# Reading the interface between a minibinder and a helix-turn-helix regulator

The starting design is a 64-residue minibinder with two helices, both lying against its target, a helix-turn-helix transcriptional regulator from Actinomycetes.

Target sequence: MTDESARQFGAYLKDLRAQRKQSVRGLAASAGIDSGTVSRLEQGAIHAPSPDTLKQLSTALNVPLADLFAVVGYVTPQDLPSITPYIHAKYGHLPTQARIEIADYCNQVDSHYKTHLQEGGANEGYES

Starting design: QSLMEKLREAYEDVLFEFKNKFWKEAKEEGKEEGLIEAANEKFKKNLPKFKEKLYKKYIKIILQ

In silico complex, binder last:
């Protein structure tokens, strides 16, 4: 991360913590990470937060992990291929309606993250 | 927990698994500068494996 993007992530993290009325120590305890690490993250002093740290913060703050990955700059898949050919090849014995329903659920997950990530930090993402 | 919540959780679990693996690999290769960028390159190279693992997990959840 650049210095600027690390500070932007730190401000975002601080805002999430403040919304939940948590102290730095309180968040650190909830996430199971050192409070010094939380402080350094909020100050923009950590330029490559590990996925483990982001997962711990996601759980403690009840924020989707994919959101934290996107803000930090980890790439996420933008265009997953349709699951329909995969279902047809591996699960062709299922009734046609069942295969349609499976594909519909998978498309909903893909659409959720595609829309959410494309609208990114400028608009706080998708309303839900 | 709704089915859609379970599926979204599965997406994030598989995403975490791949991101964490490649972050650790890049760090072990001494790529302390640009570590996120190096991990991203590894993830893009392995996108087919990510999709395969994700789709297997989706179908297992839906058919339970």
């Amino acid at each position: 991360m650049t210095d600027e993007s690390a500070r932007q992530f730190g401000a975002y993290l601080k805002d999430l913590r403040a919304q939940r009325k948590q102290s730095v120590r309180g968040l650190a305890a909830s996430a199971g990470i050192d409070s010094g690490t939380v402080s350094r993250l909020e100050q923009g002093a950590i330029h490559a937060p590990s996925p483990d740290t982001l997962k711990q913060l996601s759980t403690a703050l009840n924020v989707p992990l994919a959101d934290l990955f996107a803000v930090v700059g980890y790439v996420t898949p933008q265009d997953l291929p349709s699951i329909t050919p995969y279902i047809h090849a591996k699960y062709g014995h299922l009734p046609t309606q069942a295969r349609i329903e499976i594909a519909d659920y998978c498309n909903q997950v893909d659409s959720h993250y595609k829309t959410h990530l494309q609208e990114g930090g400028a608009n706080e993402g998708y309303e839900s | 927990q709704s089915l859609m919540e379970k599926l979204r959780e599965a997406y994030e679990d598989v995403l975490f698994e791949f991101k964490n693996k490649f972050w650790k690999e890049a760090k072990e290769e001494g790529k302390e500068e640009g570590l996120i960028e190096a991990a991203n390159e590894k993830f893009k190279k392995n996108l087919p494996k990510f999709k395969e693992k994700l789709y297997k997990k989706y179908i297992k959840i839906i058919l339970q």

Binder helix 1 runs from target Tyr105 and Val109, past Leu65 and Phe69, to Pro51 and Tyr74. Helix 2 returns along the target loop that holds Val75 and Pro77, ending near target Ile83, Tyr86 and Tyr91. The contact is largely hydrophobic, with hydrogen bonds to the target backbone along the way.

All structures and changes in binding here come from computation, not experiment. Each design is compared with the working design, the best so far, and its mutations are carried forward only where stated.

## Helix 2 and its edges

What does Y58L, late in helix 2, do to the starting design?

Prediction: The design is predicted to bind more weakly. Binder Tyr58 rests against target Cys106 and Val109, whereas leucine reaches only Cys106, and binder Ile59 loses target Ile83. In this pose, the ring probably fills the space better.

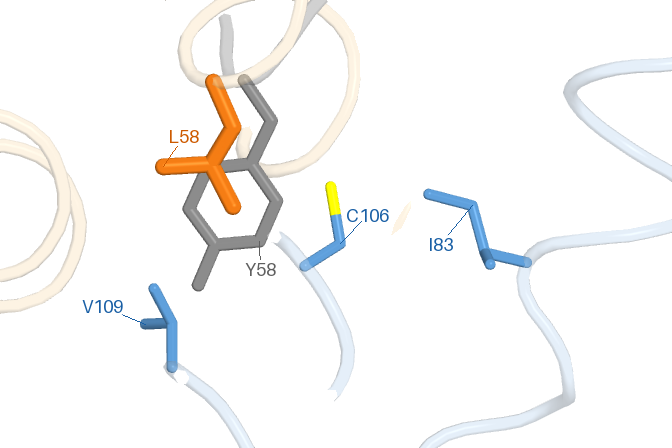
Y58L near target Ile83, Cys106 and Val109, with the old side chain gray, the new one orange and target residues blue. Only one of the repeated predictions is pictured each time, with dashes for its possible hydrogen bonds; the text counts only contacts that most of the models share.

Does shortening an acidic side chain in helix 2, with E37D, matter?

Prediction: Predicted binding is about the same. Neither glutamate nor aspartate makes lasting contact with the target, and the charge is preserved.

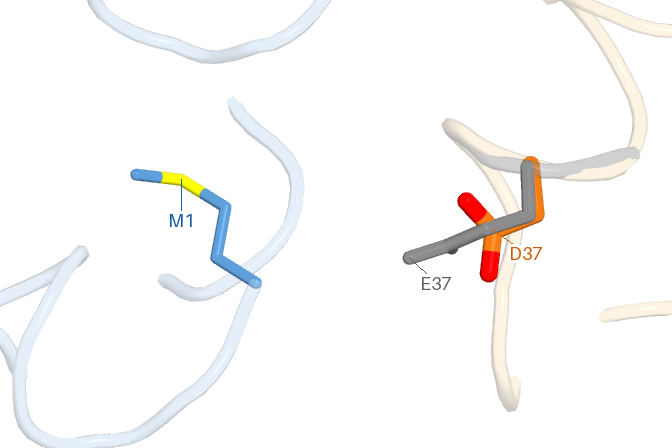
E37D, shown with target Met1.

What about removing a charge farther along that helix, with E52Q?

Prediction: The modelled interface is essentially as good as before. Binder Glu52 lies against target Tyr86, which glutamine only grazes, so neither the charge nor this contact seems to contribute much.

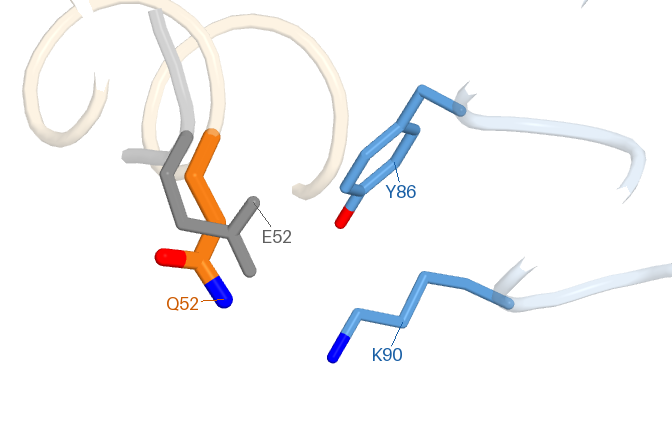
E52Q beside target Tyr86 and Lys90.

How does L35Y, which puts a ring early in helix 2, fare?

Prediction: Predicted binding is weaker. Tyrosine touches target Ala48 just as leucine does, but binder Trp23 loses its hydrogen bond to target Tyr74. The extra bulk may disturb its neighbours while gaining nothing in return.

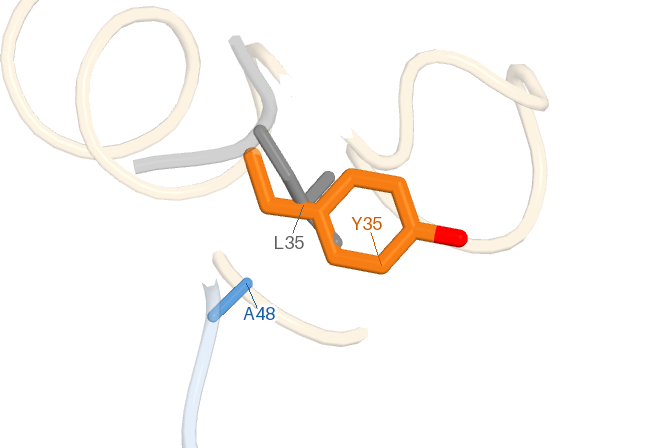
L35Y beside target Ala48.

## Along the face of helix 1

What follows when Y11D exchanges a ring for an acid in mid-helix?

Prediction: The modelled interface deteriorates. Binder Tyr11 sits against target Pro77 and Tyr113, and aspartate gives these up for a hydrogen bond to target Tyr105. Binder Arg8 also loses target His112 and Tyr113, and binder Glu12 loses its hydrogen bond to Tyr113. The new polar contact apparently cannot replace the aromatic packing.

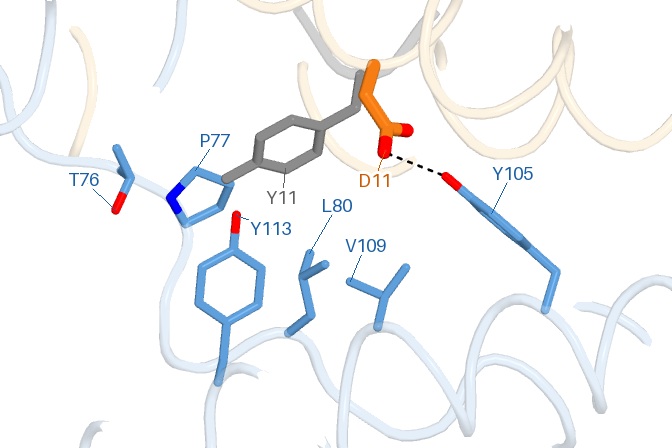
Y11D among target residues including Pro77, Tyr105 and Tyr113.

What happens when W23I and K24N in helix 1 are combined with Y58L?

Prediction: Predicted binding is far weaker, and the binder cannot be placed reliably. In the working design, Trp23 covers target Ser50, Pro51 and Tyr74, Lys24 only brushes target Asp52, and Tyr58 meets target Cys106 and Val109. Losing rings at both ends of the interface is a plausible cause, though the mutations' shares cannot be separated.

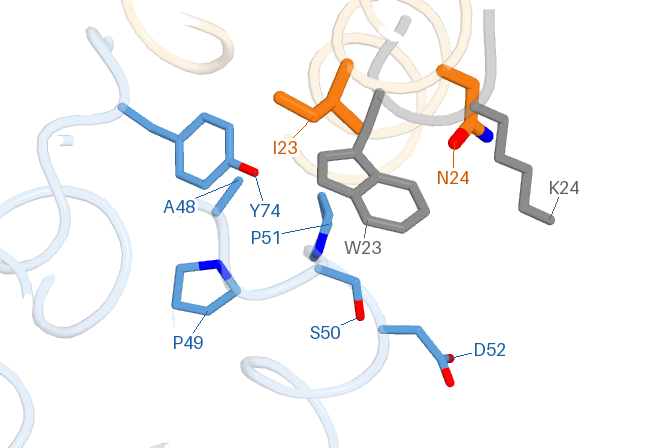
W23I and K24N near target Ser50, Pro51, Asp52 and Tyr74.

How do L7V, E12P and L15F act together in helix 1?

Prediction: This design is predicted to bind much more weakly, with no dependable pose. Beforehand, binder Leu7 contacts target Tyr105 and Val109, binder Leu15 contacts target Phe69, and binder Glu12 hydrogen-bonds to target Tyr113 and the backbone of Leu65 and Ala66. Proline cannot make those bonds and tends to break helices, which makes it a suspect, but this design does not isolate it.

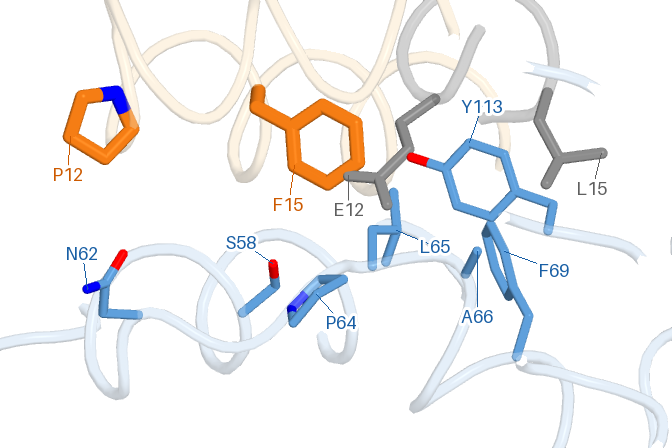
E12P and L15F laid onto the earlier design's pose, near target Leu65, Ala66, Phe69 and Tyr113.

Does L3I, at the start of helix 1, make a difference?

Prediction: Predicted binding holds steady. Either side chain leans on target Tyr105. Elsewhere, gains and losses appear to cancel: binder Leu15 picks up target Ala66, for example, while binder Ile59 loses target Ile83.

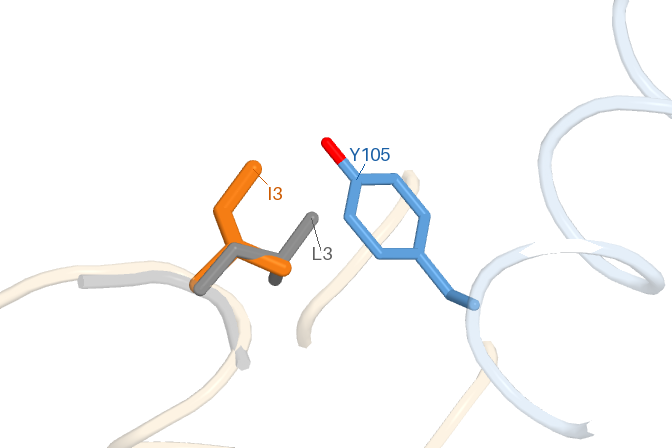
L3I beside target Tyr105.

What does a smaller aromatic late in helix 1, W23Y, bring?

Prediction: The design is predicted to bind more tightly, and it becomes the working design. Tyrosine keeps tryptophan's packing against target Ser50, Pro51 and Tyr74, but hydrogen-bonds to the backbone of target Ala48 instead of to Tyr74. Its hydroxyl seems well placed for this loop, while its ring still covers the proline.

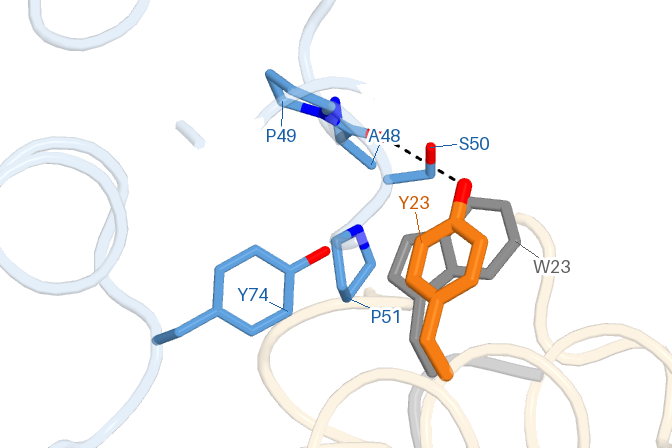
W23Y with target Ala48, Pro49, Ser50, Pro51 and Tyr74.

## Late helix 2 and the middle of helix 1

With binder Tyr23 in place, what does Y58L do?

Prediction: Predicted binding is weaker. Tyrosine and leucine now both contact only target Cys106, so the contacts do not explain the difference.

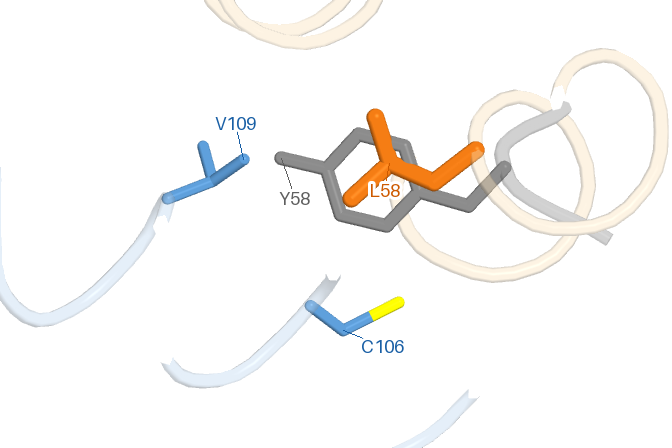
Y58L near target Cys106 and Val109.

What comes of E12L in helix 1 together with Y55M and Y58S in helix 2?

Prediction: The modelled interface deteriorates sharply. Binder Leu12 touches target Ala66 but has none of glutamate's hydrogen bonds. Binder Met55 keeps target Ile83 while losing Tyr86 and the bond to the Pro81 backbone, and binder Ser58 loses hold of target Cys106. Polar anchoring and aromatic packing go together, so no single mutation can be blamed.

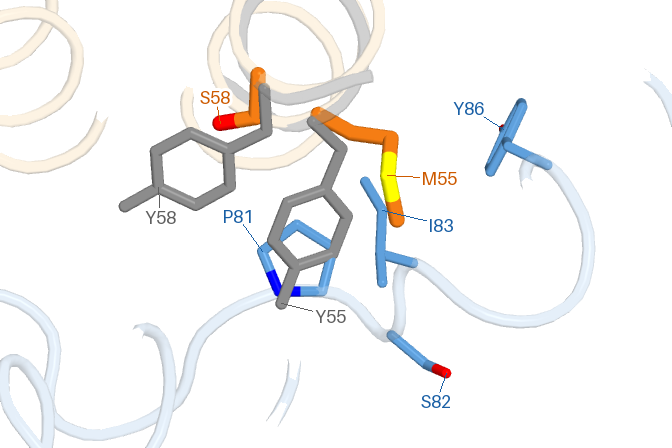
Y55M and Y58S near target Pro81, Ile83 and Tyr86, with the old binder laid onto the new pose.

And F16V in helix 1 with L54Y and Y58V in helix 2?

Prediction: The combination is predicted to bind more weakly. Binder Phe16 spans target Pro51, Asp52, Lys55 and Leu65, of which valine keeps only Lys55. Binder Tyr54, like the leucine before it, hardly reaches the target, and binder Val58 retains target Cys106. Binder Glu12 trades its bonds to the target backbone for a salt bridge with target Lys55. That trade and the lost ring packing may both contribute.

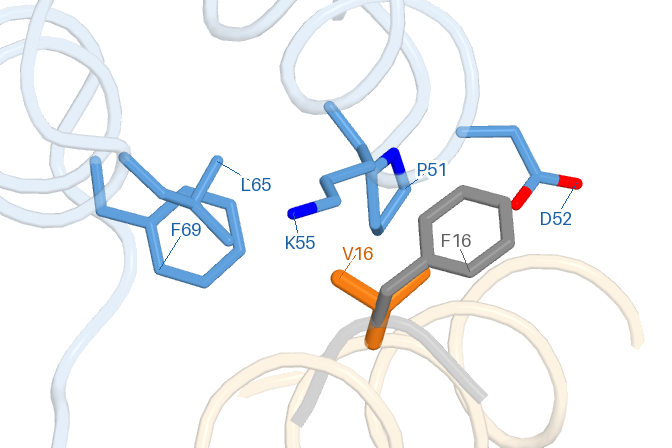
F16V among target Pro51, Asp52, Lys55, Leu65 and Phe69.

What does E12P do alone?

Prediction: Predicted binding is far weaker, and no trustworthy pose emerges. Proline removes the carboxylate that bonds to target Leu65, Ala66 and Tyr113, and it may also kink helix 1. It could therefore account for the earlier result with L7V and L15F, although lost bonds and helix distortion cannot be told apart.

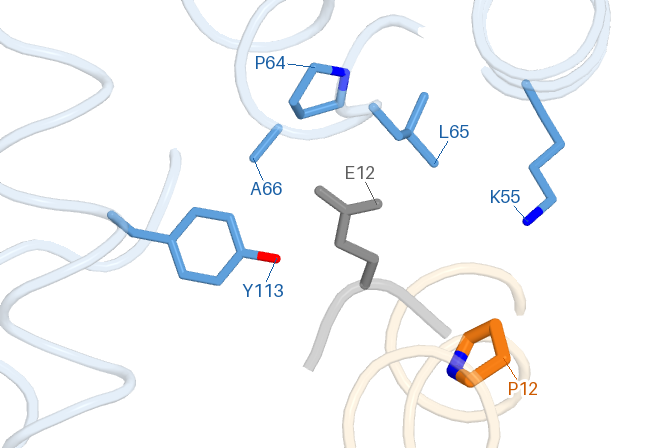
E12P laid onto the earlier design's pose, near target Pro64, Leu65, Ala66 and Tyr113.

How does K19F, swapping a charge for a ring in helix 1, turn out?

Prediction: Predicted binding is stronger, and K19F joins W23Y in the working design. Binder Lys19 lies along target Pro51, Phe69 and Tyr74 and hydrogen-bonds to the Val75 backbone. Phenylalanine settles against target Phe69, Tyr74 and Val75, and binder Ile36 gains target Val72. A ring probably suits this aromatic patch well enough to outweigh the loss of lysine's bond and of binder Asn20's bond to target Asp52.

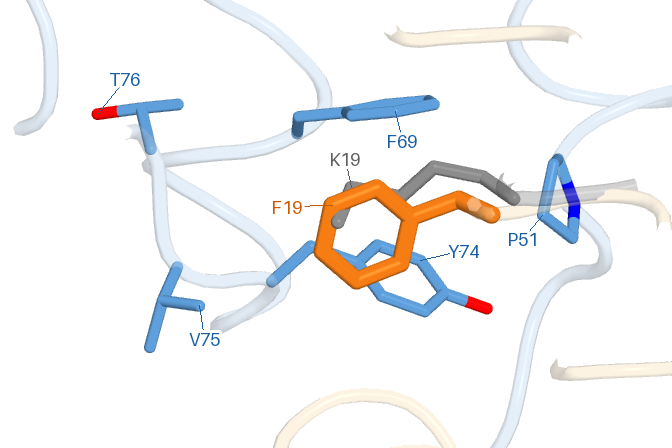
K19F among target Pro51, Phe69, Tyr74 and Val75.

## The length of helix 2

What is the joint effect of A39V, K44L and L63N?

Prediction: The modelled interface improves, and all three mutations enter the working design. Binder Val39 presses against target Tyr74, which alanine scarcely reaches. Binder position 44 still only skims target Val75, and position 63 shifts its faint contact from target Leu94 and Ile102 to Tyr91. Binder Tyr11 gains target Leu80, while some other contacts lapse. Fuller packing at Tyr74 is a reasonable explanation, but no design tests A39V alone.

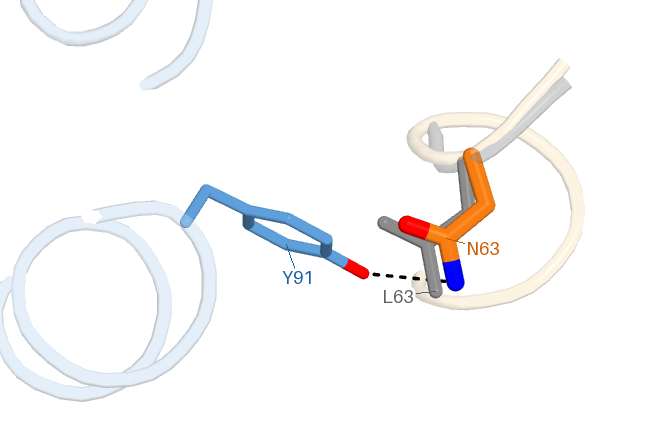
L63N near target Tyr91, with the old binder laid onto the new pose.

Does reversing a charge with E41K have an effect?

Prediction: Predicted binding is little changed. The pose shifts and binder Phe43 gains target Val75, but neither glutamate nor lysine engages the target steadily.

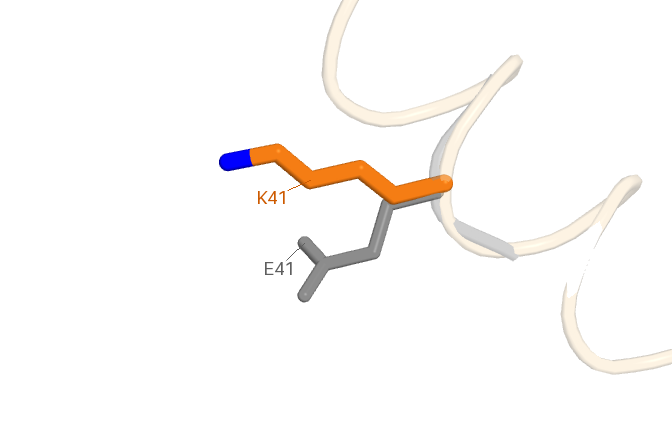
E41K, with the old binder laid onto the new pose and no target residue close enough to draw.

How does Y58L behave in the present working design?

Prediction: It is predicted to bind about as tightly. Binder Tyr58 now rests on target Ile83 rather than Cys106. Leucine only brushes Ile83, and as the pose shifts, binder Phe43 gains target Val75 while binder Tyr11 loses target Leu80. The ring's value seems to depend on how this end of the helix sits.

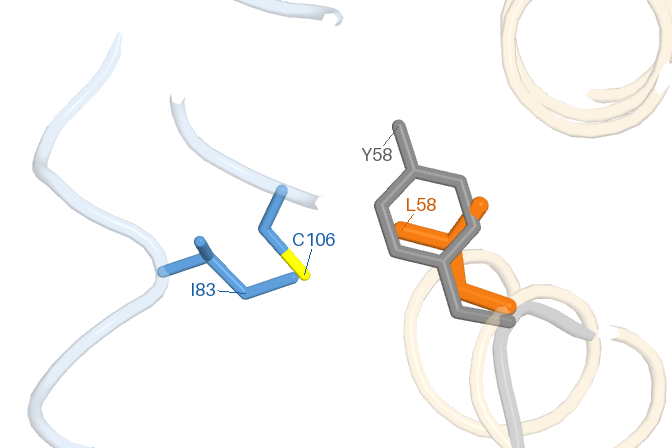
Y58L near target Ile83 and Cys106, with the old binder laid onto the new pose.

## The rim of helix 1

What does adding a hydroxyl with F16Y do?

Prediction: The modelled interface is neither better nor worse. Tyrosine keeps phenylalanine's contacts with target Pro51, Asp52, Lys55 and Phe69. It adds a hydrogen bond to Asp52 and loses target Leu65, which looks like an even exchange.

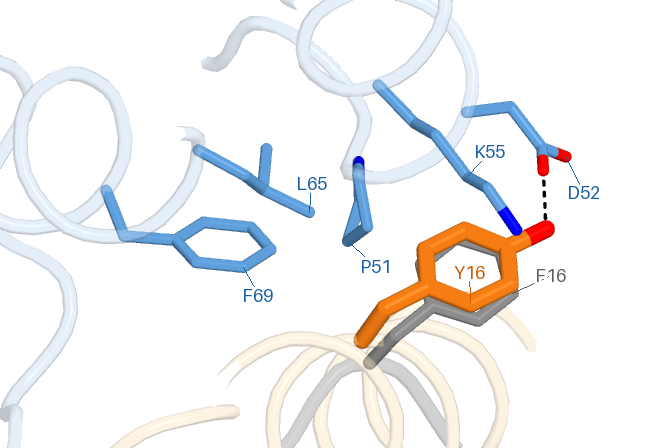
F16Y among target Pro51, Asp52, Lys55, Leu65 and Phe69.

What about introducing an acid one turn along, with N20D?

Prediction: Predicted binding stays about level. Both side chains merely graze target Pro51 and Asp52, perhaps too lightly for the like charges to matter. Binder Leu54 gains target Pro81 without evident benefit.

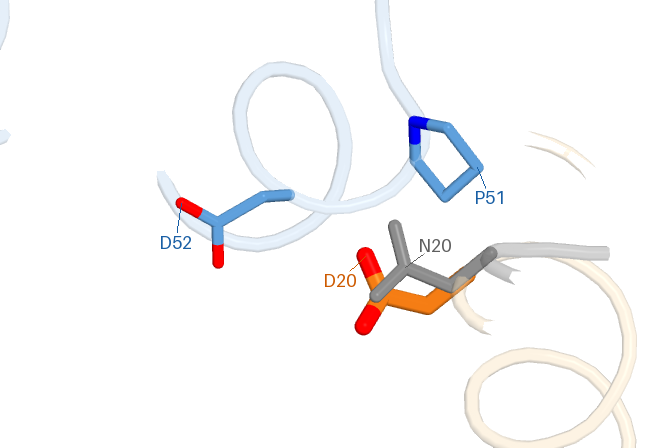
N20D beside target Pro51 and Asp52.

## The whole interface

The best design overall carries K19F, W23Y, A39V, K44L and L63N. It is predicted to bind far more tightly than the starting design, and its interface is modelled with confidence.

Final design: QSLMEKLREAYEDVLFEFFNKFYKEAKEEGKEEGLIEAVNEKFLKNLPKFKEKLYKKYIKIINQ

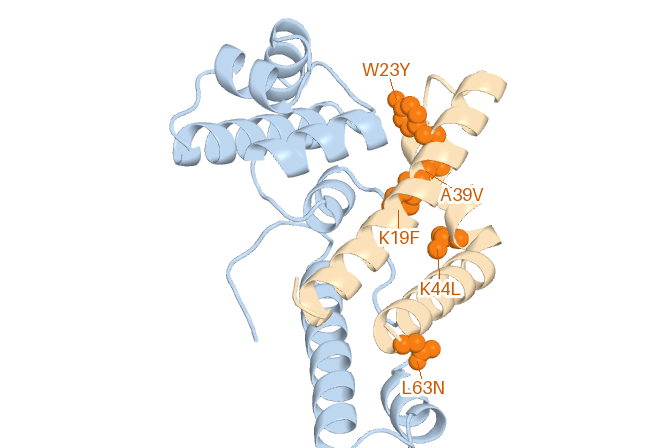
The whole final complex, with the target pale blue, the binder pale orange and the side chains that differ from the start as orange spheres.

The predictions favor aromatic side chains over the target patch formed by Pro51, Phe69 and Tyr74. That means phenylalanine or tyrosine at binder position 16, phenylalanine at 19, and tyrosine at 23, where it can bond to the backbone of target Ala48. They also favor keeping binder Tyr11 against target Pro77 and Tyr113, and binder Glu12 bonded to the backbone of target Leu65 and Ala66.

On helix 2, the favored design sets hydrophobic Ile36 and Val39 against target Tyr74, with binder Asn40 bonding to the neighbouring target backbone, though none of these is tested alone. Tyrosine is preferred to leucine at binder position 58 when it faces target Cys106. The mutations tried at binder positions 3, 20, 37, 41 and 52 make little predicted difference.

Within the binder, the predictions argue against proline at position 12, aspartate at 11, a bulky tyrosine at 35, and removing several interface rings at once.